# Nanobody substitutions against UPF0250 protein BPP0168

The nanobody covers one face of a helix, the loop that follows it and part of a strand on UPF0250 protein BPP0168 from Burkholderiales. This surface mixes nonpolar side chains with a glutamine, acidic residues and exposed backbone. All structures here are predicted, and every change in binding is computed from them rather than measured.

Target sequence: MHNIPPEESLIEYPSDFPIKVMGKQHPEFAQTLTEVVLQFDPAFDPASVEMRPSKGGNYMGLTFTVRATSREQLDSLYRALHGHPMVSIVL

Starting nanobody: EVQLVESGGGLVQPGGSLTLSCAASGFTVSSLPMAWYRQAPGKKRELVAYIFTSGKTHYMKSVKGRFTISRDNAKNSVYLQMNSLRAEDTAVYYCAAFDWGKPRNYWGQGTLVTVSS

The two are predicted to dock like this:
């Protein structure tokens, strides 16, 4: 599954861009991924993180609405999230 | 019951320093990530500094190198040391704590910092 936005650029920069991340339940999941997001969007507001547990309770979904400033920044953030050991899916 | 009480705000000249304090009750300050936010008139609330449970810190660009977030477990408090203050730092400053497990965010009532000649 390729979770980087399509190569054709329909995204205007800067913009607020929602990124959904899914992983197994873990007490450090939200804090750890928030730290990753802050590396790429230093003005990101941790109070804005949305959390949605799965019906079975085995997985946690997070939505990070980031200030995307360039395609390069957004691609780098997607790669960091996708490559993170706690992350199963990035949408 | 979780409570956060900020203090230390006031009027200060440009280039001056202030220390803000956030006394916490209902939890241990090292057990939750904590932050300072600020809101200037007519602007949206913005993150100033964040301290993770690990003790690692994060700052917004305009304050990095001038402000330091820290915590004191013995006093159950979080601090913001503000140096080299500028007029644009004028705002109400809020202490926040993030309980990702509930989940719930907790906020103090704020303390006003005015930087003016």
């Amino acid at each position: 599954m390729h979770n980087i936005p399509p190569e054709e650029s329909l995204i205007e920069y800067p913009s607020d861009f929602p990124i959904k991340v899914m992983g197994k339940q873990h007490p450090e999941f939200a804090q750890t991924l928030t730290e990753v997001v802050l590396q790429f969007d230093p003005a990101f507001d941790p109070a804005s993180v949305e959390m949605r547990p799965s019906k079975g309770g085995n997985y946690m979904g997070l939505t990070f609405t980031v200030r995307a400033t360039s395609r390069e920044q957004l691609d780098s953030l997607y790669r960091a999230l996708h490559g993170h050991p706690m992350v199963s899916i990035v949408l | 019951e979780v409570q956060l009480v900020e203090s230390g705000g006031g009027l200060v000249q440009p280039g001056g320093s202030l220390t803000l304090s956030c006394a916490a009750s209902g939890f241990t300050v090292s057990s939750l990530p904590m932050a300072w936010y600020r809101q200037a008139p007519g602007k949206k609330r913005e993150l100033v500094a964040y301290i993770f449970t690990s003790g690692k810190t994060h700052y917004m660009k305009s304050v990095k190198g001038r402000f330091t977030i820290s915590r004191d477990n013995a006093k159950n408090s979080v601090y913001l040391q503000m140096n080299s203050l500028r007029a644009e730092d004028t705002a109400v400053y809020y202490c926040a704590a993030f309980d990702w497990g509930k989940p719930r965010n907790y906020w103090g009532q704020g303390t006003l910092v005015t930087v003016s000649s």

Numbering runs sequentially along each chain and follows no antibody scheme. Each round modifies the parent, meaning the best design so far.

## Round 1: H58R and W100S

Relative to the starting design, H58R with W100S weakens the predicted association. In the binder's CDR3, Trp100 lies across target Ala30, Gln31, Val49 and Met51, and serine trades all of these for contact with target Pro27. In CDR2, Arg58 hydrogen-bonds to the backbone of target Leu38 but gives up histidine's hold on target Pro42. Either loss could be responsible.

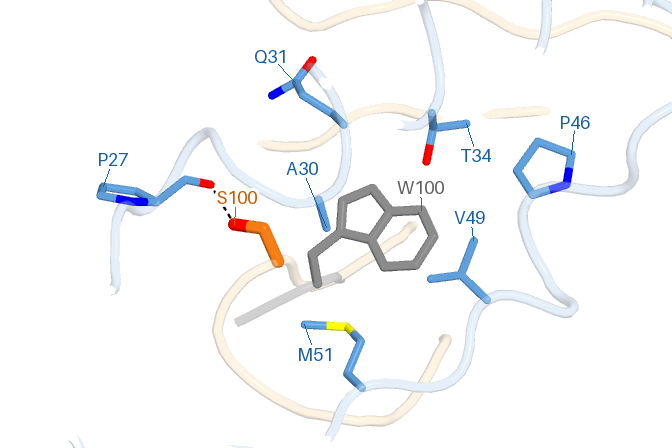
W100S near target Pro27, Ala30, Gln31 and Met51, with the old side chain gray, the new one orange and target residues blue. Dashes in these pictures mark polar contacts in a single prediction; the text follows the consensus of the predictions, so the two can differ.

## Round 2: T53N and P103V

The T53N, P103V variant is assessed next, and its modelled binding is about on par with the parent's. Asn53 still touches target Gln31 but lacks threonine's hydrogen bonds to it, while Val103 meets target Met51 as proline does. The contacts do not explain why losing those bonds costs so little. The parent stays.

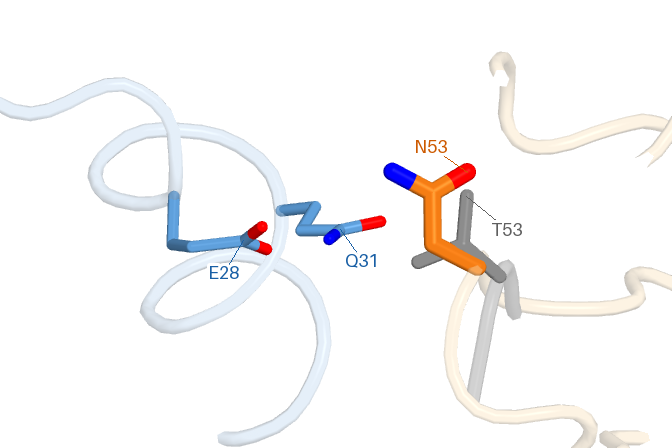
T53N beside target Glu28 and Gln31.

## Round 3: W100Y and P103A

The W100Y, P103A mutant is expected to bind more avidly than the parent. Tyr100 gives up target Val49, keeps Ala30, Gln31 and Met51, and adds a hydrogen bond to the backbone of target Pro46. Ala103 retains contact with target Met51. The new bond is a plausible source of the gain, although the two substitutions are not separated. Both carry forward.

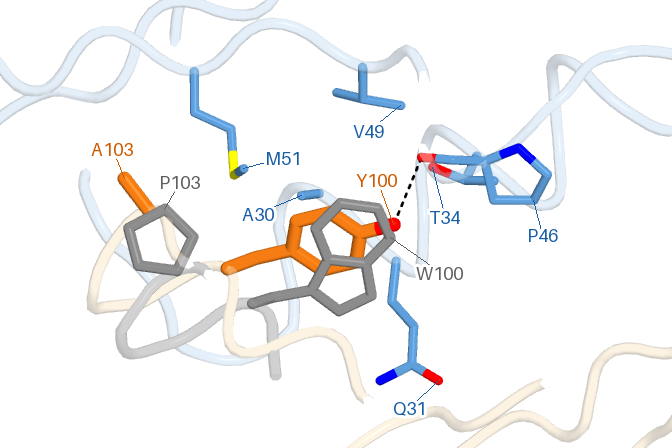
W100Y and P103A with target Ala30, Gln31, Pro46 and Met51.

## Round 4: Y100F and A103P

The binder with Y100F and A103P underperforms the parent in the model. Phe100 keeps the ring's contacts but has no hydroxyl to offer the backbone of target Pro46. Pro103 touches target Met51 as alanine does. The hydroxyl seems the likelier cause, though framework contacts with target Ala43 and Ala47 also disappear.

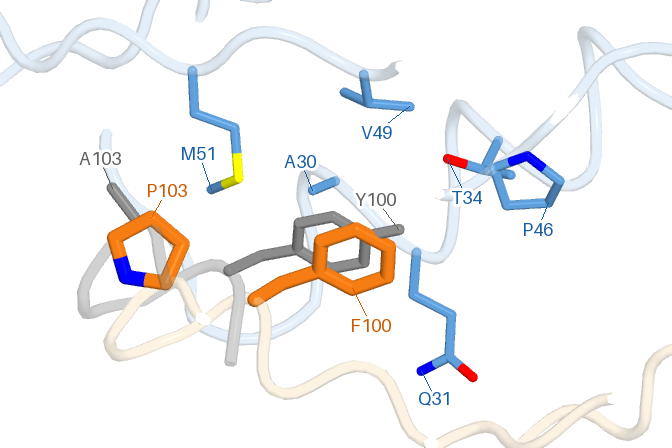
Y100F and A103P with target Gln31, Pro46 and Met51.

## Round 5: Y100F and N105S

Y100F and N105S modify the binder, and its predicted affinity falls. The hydrogen bond to target Pro46 is lost again, and Ser105 drops asparagine's faint contact with target Ala47 and Met51. A second setback with phenylalanine supports a role for the tyrosine hydroxyl.

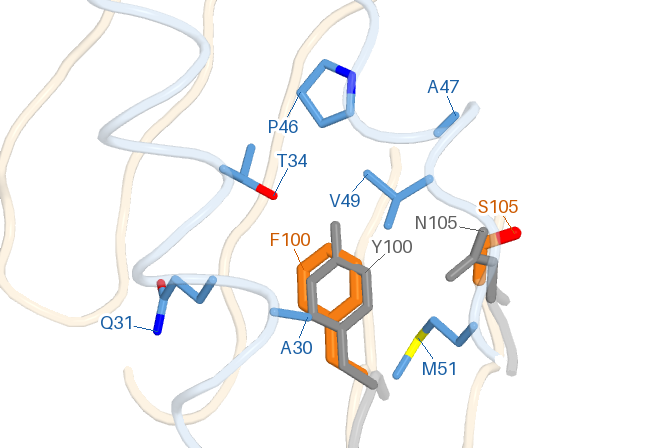
Y100F and N105S near target Pro46, Ala47 and Met51.

## Round 6: T53I and A103S

Relative to the parent, T53I with A103S greatly weakens the computed association. Ile53 keeps its backbone hydrogen bond to target Gln31, but its nonpolar side chain cannot make the one threonine provides. Ser103 only grazes target Met51. Polar pairing and nonpolar contact both suffer, and either may matter.

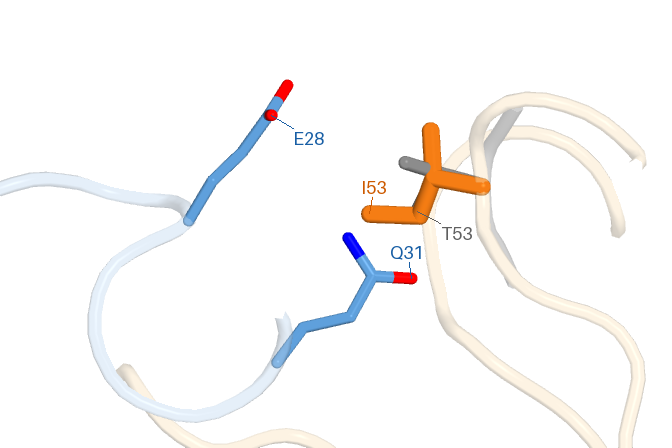
T53I beside target Glu28 and Gln31.

## Round 7: H58M and A103Y

For the H58M, A103Y variant, predicted binding is far weaker than the parent's. Met58 stays against target Leu38 but loses histidine's contact and backbone hydrogen bond with target Pro42. Tyr103 reaches beyond target Met51 to target Pro53 and Met60. That extra coverage apparently fails to compensate, or is itself unfavorable.

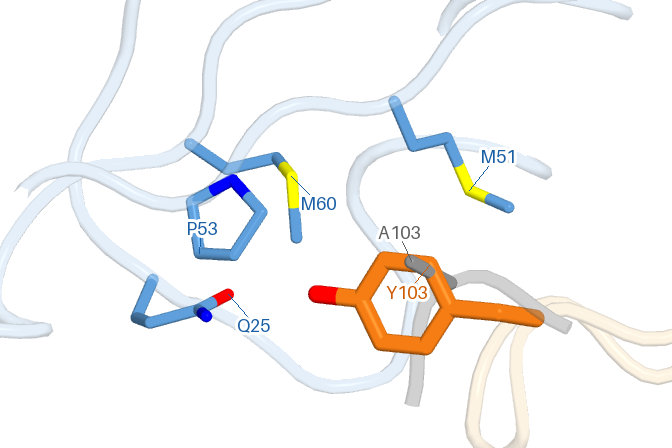
A103Y with target Gln25, Met51, Pro53 and Met60.

## Round 8: K56R and Y100W

The K56R, Y100W mutant is expected to bind less avidly than the parent. In CDR2, Arg56 preserves lysine's salt bridge to target Glu35, with less close packing. Trp100 adds contact with target Val49 and rests against Pro46 without hydrogen-bonding to it, suggesting that a larger ring is a poor replacement for that bond.

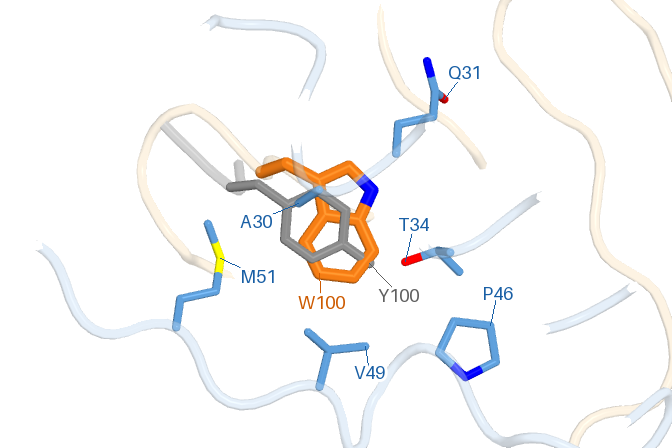
Y100W among target Ala30, Gln31, Pro46, Val49 and Met51.

## Round 9: P33A and Y100W

The binder with P33A and Y100W is predicted to underperform the parent. In CDR1, Pro33 sits against target Gln31, which the smaller alanine hardly reaches. Trp100 again forfeits the hydrogen bond to target Pro46, so both substitutions may contribute.

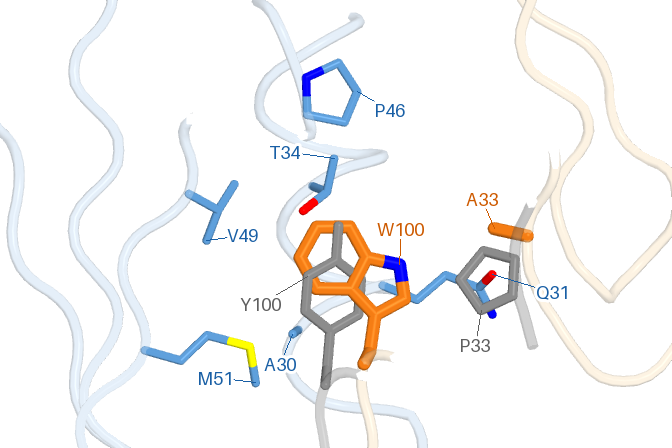
Y100W and P33A with target Gln31, Pro46 and Met51.

## Round 10: T53Q and Y100M

With T53Q and Y100M, the binder's computed affinity falls sharply. Gln53 maintains the hydrogen bonds to target Gln31 but fits against it less closely. Met100 touches target Ala30, Gln31 and Met51 without bonding to Pro46. Both new side chains are flexible and may cost more to hold in place.

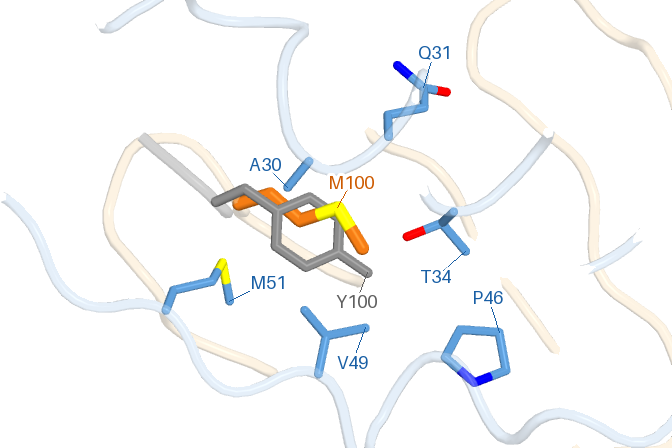
Y100M among target Ala30, Gln31, Pro46 and Met51.

## Round 11: F98I and N105S

Relative to the parent, F98I with N105S strengthens the predicted association. In CDR3, Phe98 contacts only target Ala47, whereas Ile98 meets Pro46 as well. Ser105 stays at the margin. Binder Tyr100 gains target Val49, while binder Ala103 leaves target Met51. A branched aliphatic side chain may fit the target's proline-alanine loop better, though the effect of Ser105 is not separated. Both substitutions carry forward.

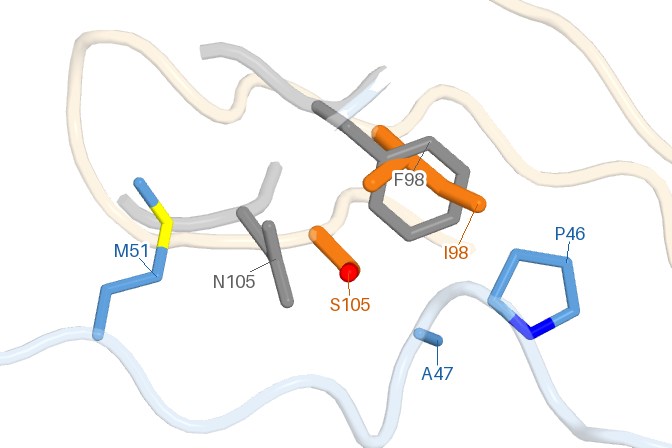
F98I and N105S with target Pro46, Ala47 and Met51.

## Round 12: F52S and I98V

The F52S, I98V variant has modelled binding roughly level with the parent's. Val98 keeps target Pro46 and Ala47. In CDR2, Ser52 only brushes target Gln31 and Glu35, which phenylalanine covers, and the binder also loses its salt bridge to Glu35 and its hold on target Pro42. Binder Tyr50 may compensate by hydrogen-bonding to Glu35 and touching target Leu38. The parent stays.

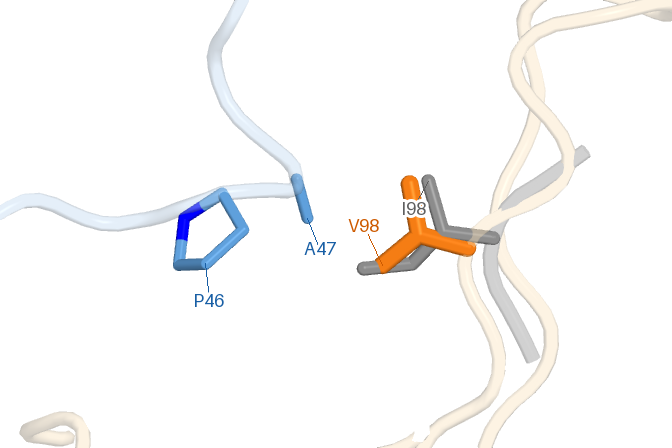
I98V against target Pro46 and Ala47.

## Round 13: F52T and I98L

The F52T, I98L mutant is expected to bind less tightly than the parent. Thr52 still meets target Gln31 and Glu35, and Leu98 still meets target Pro46 and Ala47. With the same partners retained, the contacts do not explain the decline.

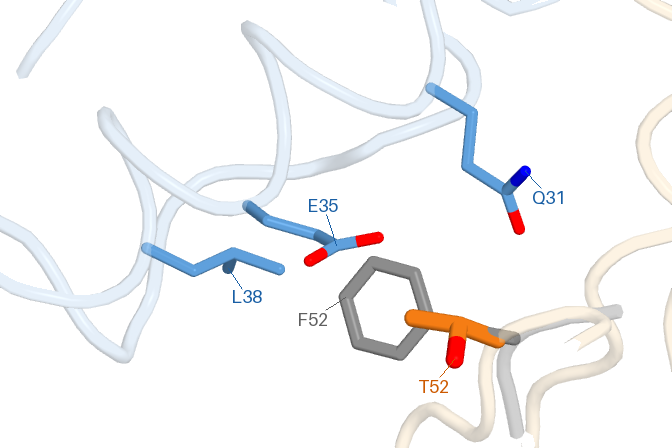
F52T with target Gln31, Glu35 and Leu38.

## Round 14: P33A and S54D

The binder with P33A and S54D falls far short of the parent in the model. Ala33 again withdraws from target Gln31. Ser54 has no stable partner, and Asp54 only skims that glutamine. Its negative charge may be unwelcome near a target helix bearing Glu28 and Glu35.

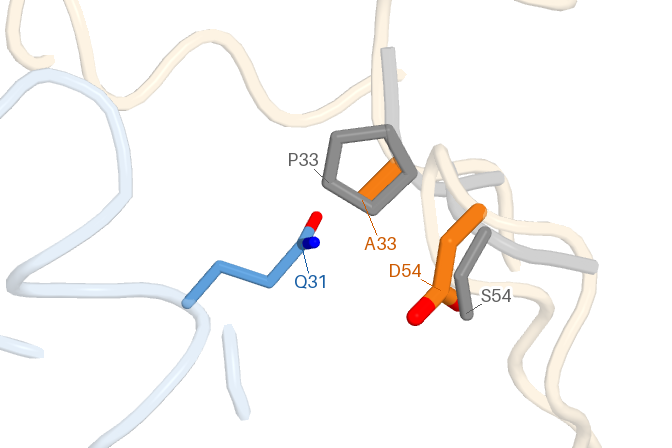
P33A and S54D beside target Gln31.

## Round 15: T53R and Y100V

T53R and Y100V alter the binder, and its predicted affinity drops steeply. Arg53 forms a salt bridge with target Glu28 but abandons Gln31. Val100 reaches only target Ala30 and Val49, losing Gln31, Met51 and the bond to Pro46. The new charge pair seems unable to offset these losses.

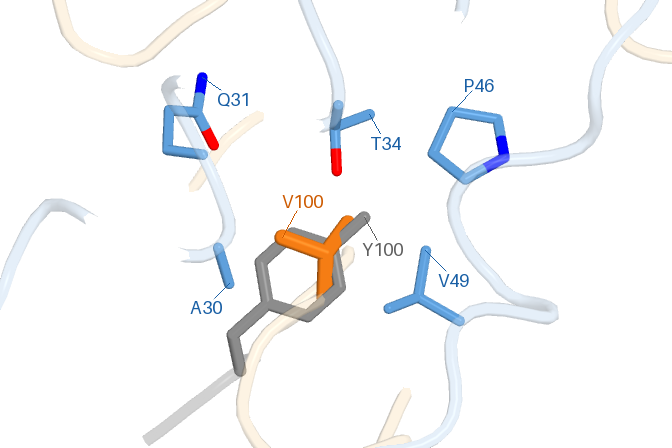
Y100V near target Ala30, Gln31, Pro46 and Val49, with the old binder laid onto the new pose.

## Round 16: S31T and Y100W

Relative to the parent, S31T with Y100W greatly weakens the modelled association. Binder position 31 makes no lasting target contact as either residue. Trp100 covers the same target residues as tyrosine but lacks the hydrogen bond to Pro46. This points to position 100, although an indirect effect of Thr31 remains possible.

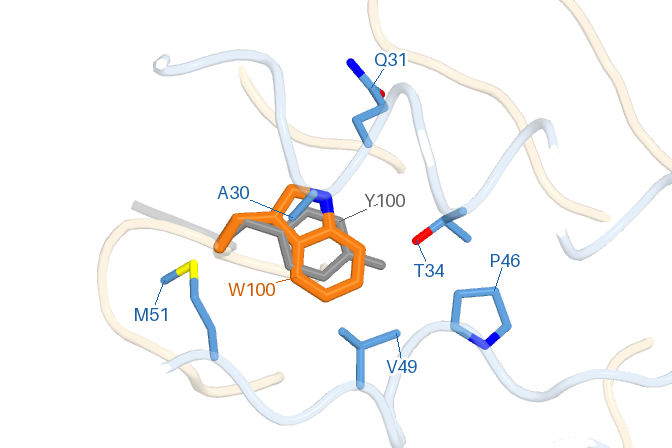
Y100W with target Gln31, Thr34, Pro46 and Val49.

## Round 17: Y50A and Y100N

For the Y50A, Y100N variant, computed binding is much weaker than the parent's. In CDR2, Ala50 no longer reaches target Pro46, and Asn100 retains only target Ala30. Asparagine can donate hydrogen bonds but appears too short to make tyrosine's, so both positions lose their hold on Pro46.

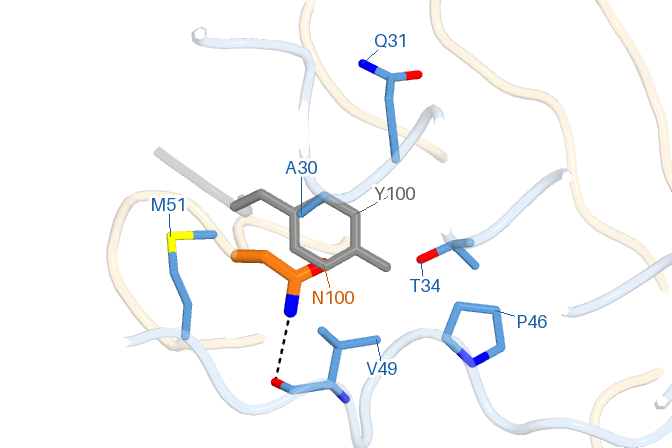
Y100N near target Ala30, Gln31, Pro46 and Met51.

## Round 18: Y50I and K56R

The Y50I, K56R mutant is expected to bind more avidly than the parent. Ile50 preserves the contact with target Pro46, and Arg56 the salt bridge to target Glu35. Elsewhere, binder Phe52 gains target Leu38 and binder Lys61 gains target Pro42. The smaller residue at 50 may let its neighbors settle closer, but neither substitution is tested alone. Both carry forward.

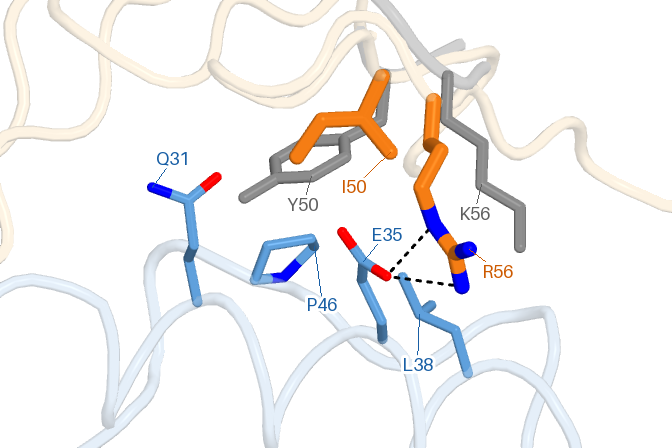
Y50I and K56R with target Gln31, Glu35, Leu38 and Pro46.

## Round 19: I50Y and Y100W

The binder with I50Y and Y100W is predicted to underperform the parent by a wide margin. Tyr50 still touches target Pro46, but the contacts just gained by binder Phe52 and Lys61 vanish even with Arg56 present, which tentatively ties them to Ile50. Trp100 also loses the hydrogen bonds that this parent's tyrosine makes to target Thr34 and the Pro46 backbone.

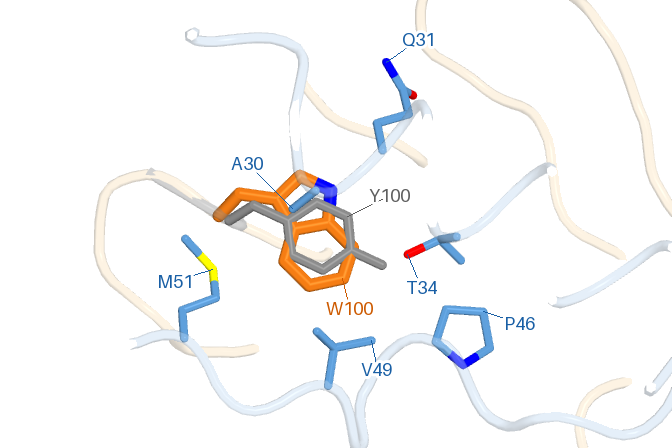
Y100W among target Ala30, Thr34, Pro46 and Met51.

## Final design: Y50I, K56R, F98I, W100Y, P103A and N105S

The best design overall comes from round 18 and includes the substitutions from rounds 3 and 11. Its predicted binding is far stronger than that of the start, and its interface is modelled with confidence.

Final nanobody: EVQLVESGGGLVQPGGSLTLSCAASGFTVSSLPMAWYRQAPGKKRELVAIIFTSGRTHYMKSVKGRFTISRDNAKNSVYLQMNSLRAEDTAVYYCAAIDYGKARSYWGQGTLVTVSS

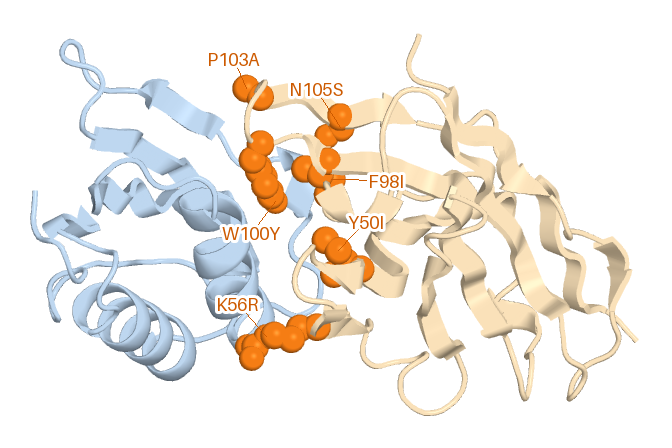
The whole final complex, with the target pale blue, the binder pale orange and side chains that differ from the start as orange spheres.

## What the target wants from a binder

The predictions most consistently favor tyrosine at binder position 100. Its ring covers target Ala30, Gln31, Val49 and Met51, while its hydroxyl can bond to target Thr34 and the Pro46 backbone. Every variant replacing it fares worse, although each carries a second substitution.

Along the target helix, the favored binder surrounds Gln31 with its own Pro33, Phe52 and hydrogen-bonding Thr53, and offers Glu35 a positive charge from position 56. Variants with Asn53 or Ser52 hold level, so there is some latitude here.

Along the target loop, the predictions favor branched nonpolar side chains at binder positions 50 and 98, against target Pro46 and Ala47. Binder His58 bonds to the backbone of target Pro42, and framework Tyr37 bonds to target Asp45 and the Ala47 backbone.

Changes to avoid, judging from paired substitutions, include alanine at binder position 33 or 50, isoleucine or long side chains at 53, aspartate at 54 and replacement of His58. Overall, the predictions favor a close nonpolar fit and hydrogen bonds to the target's exposed backbone over added bulk.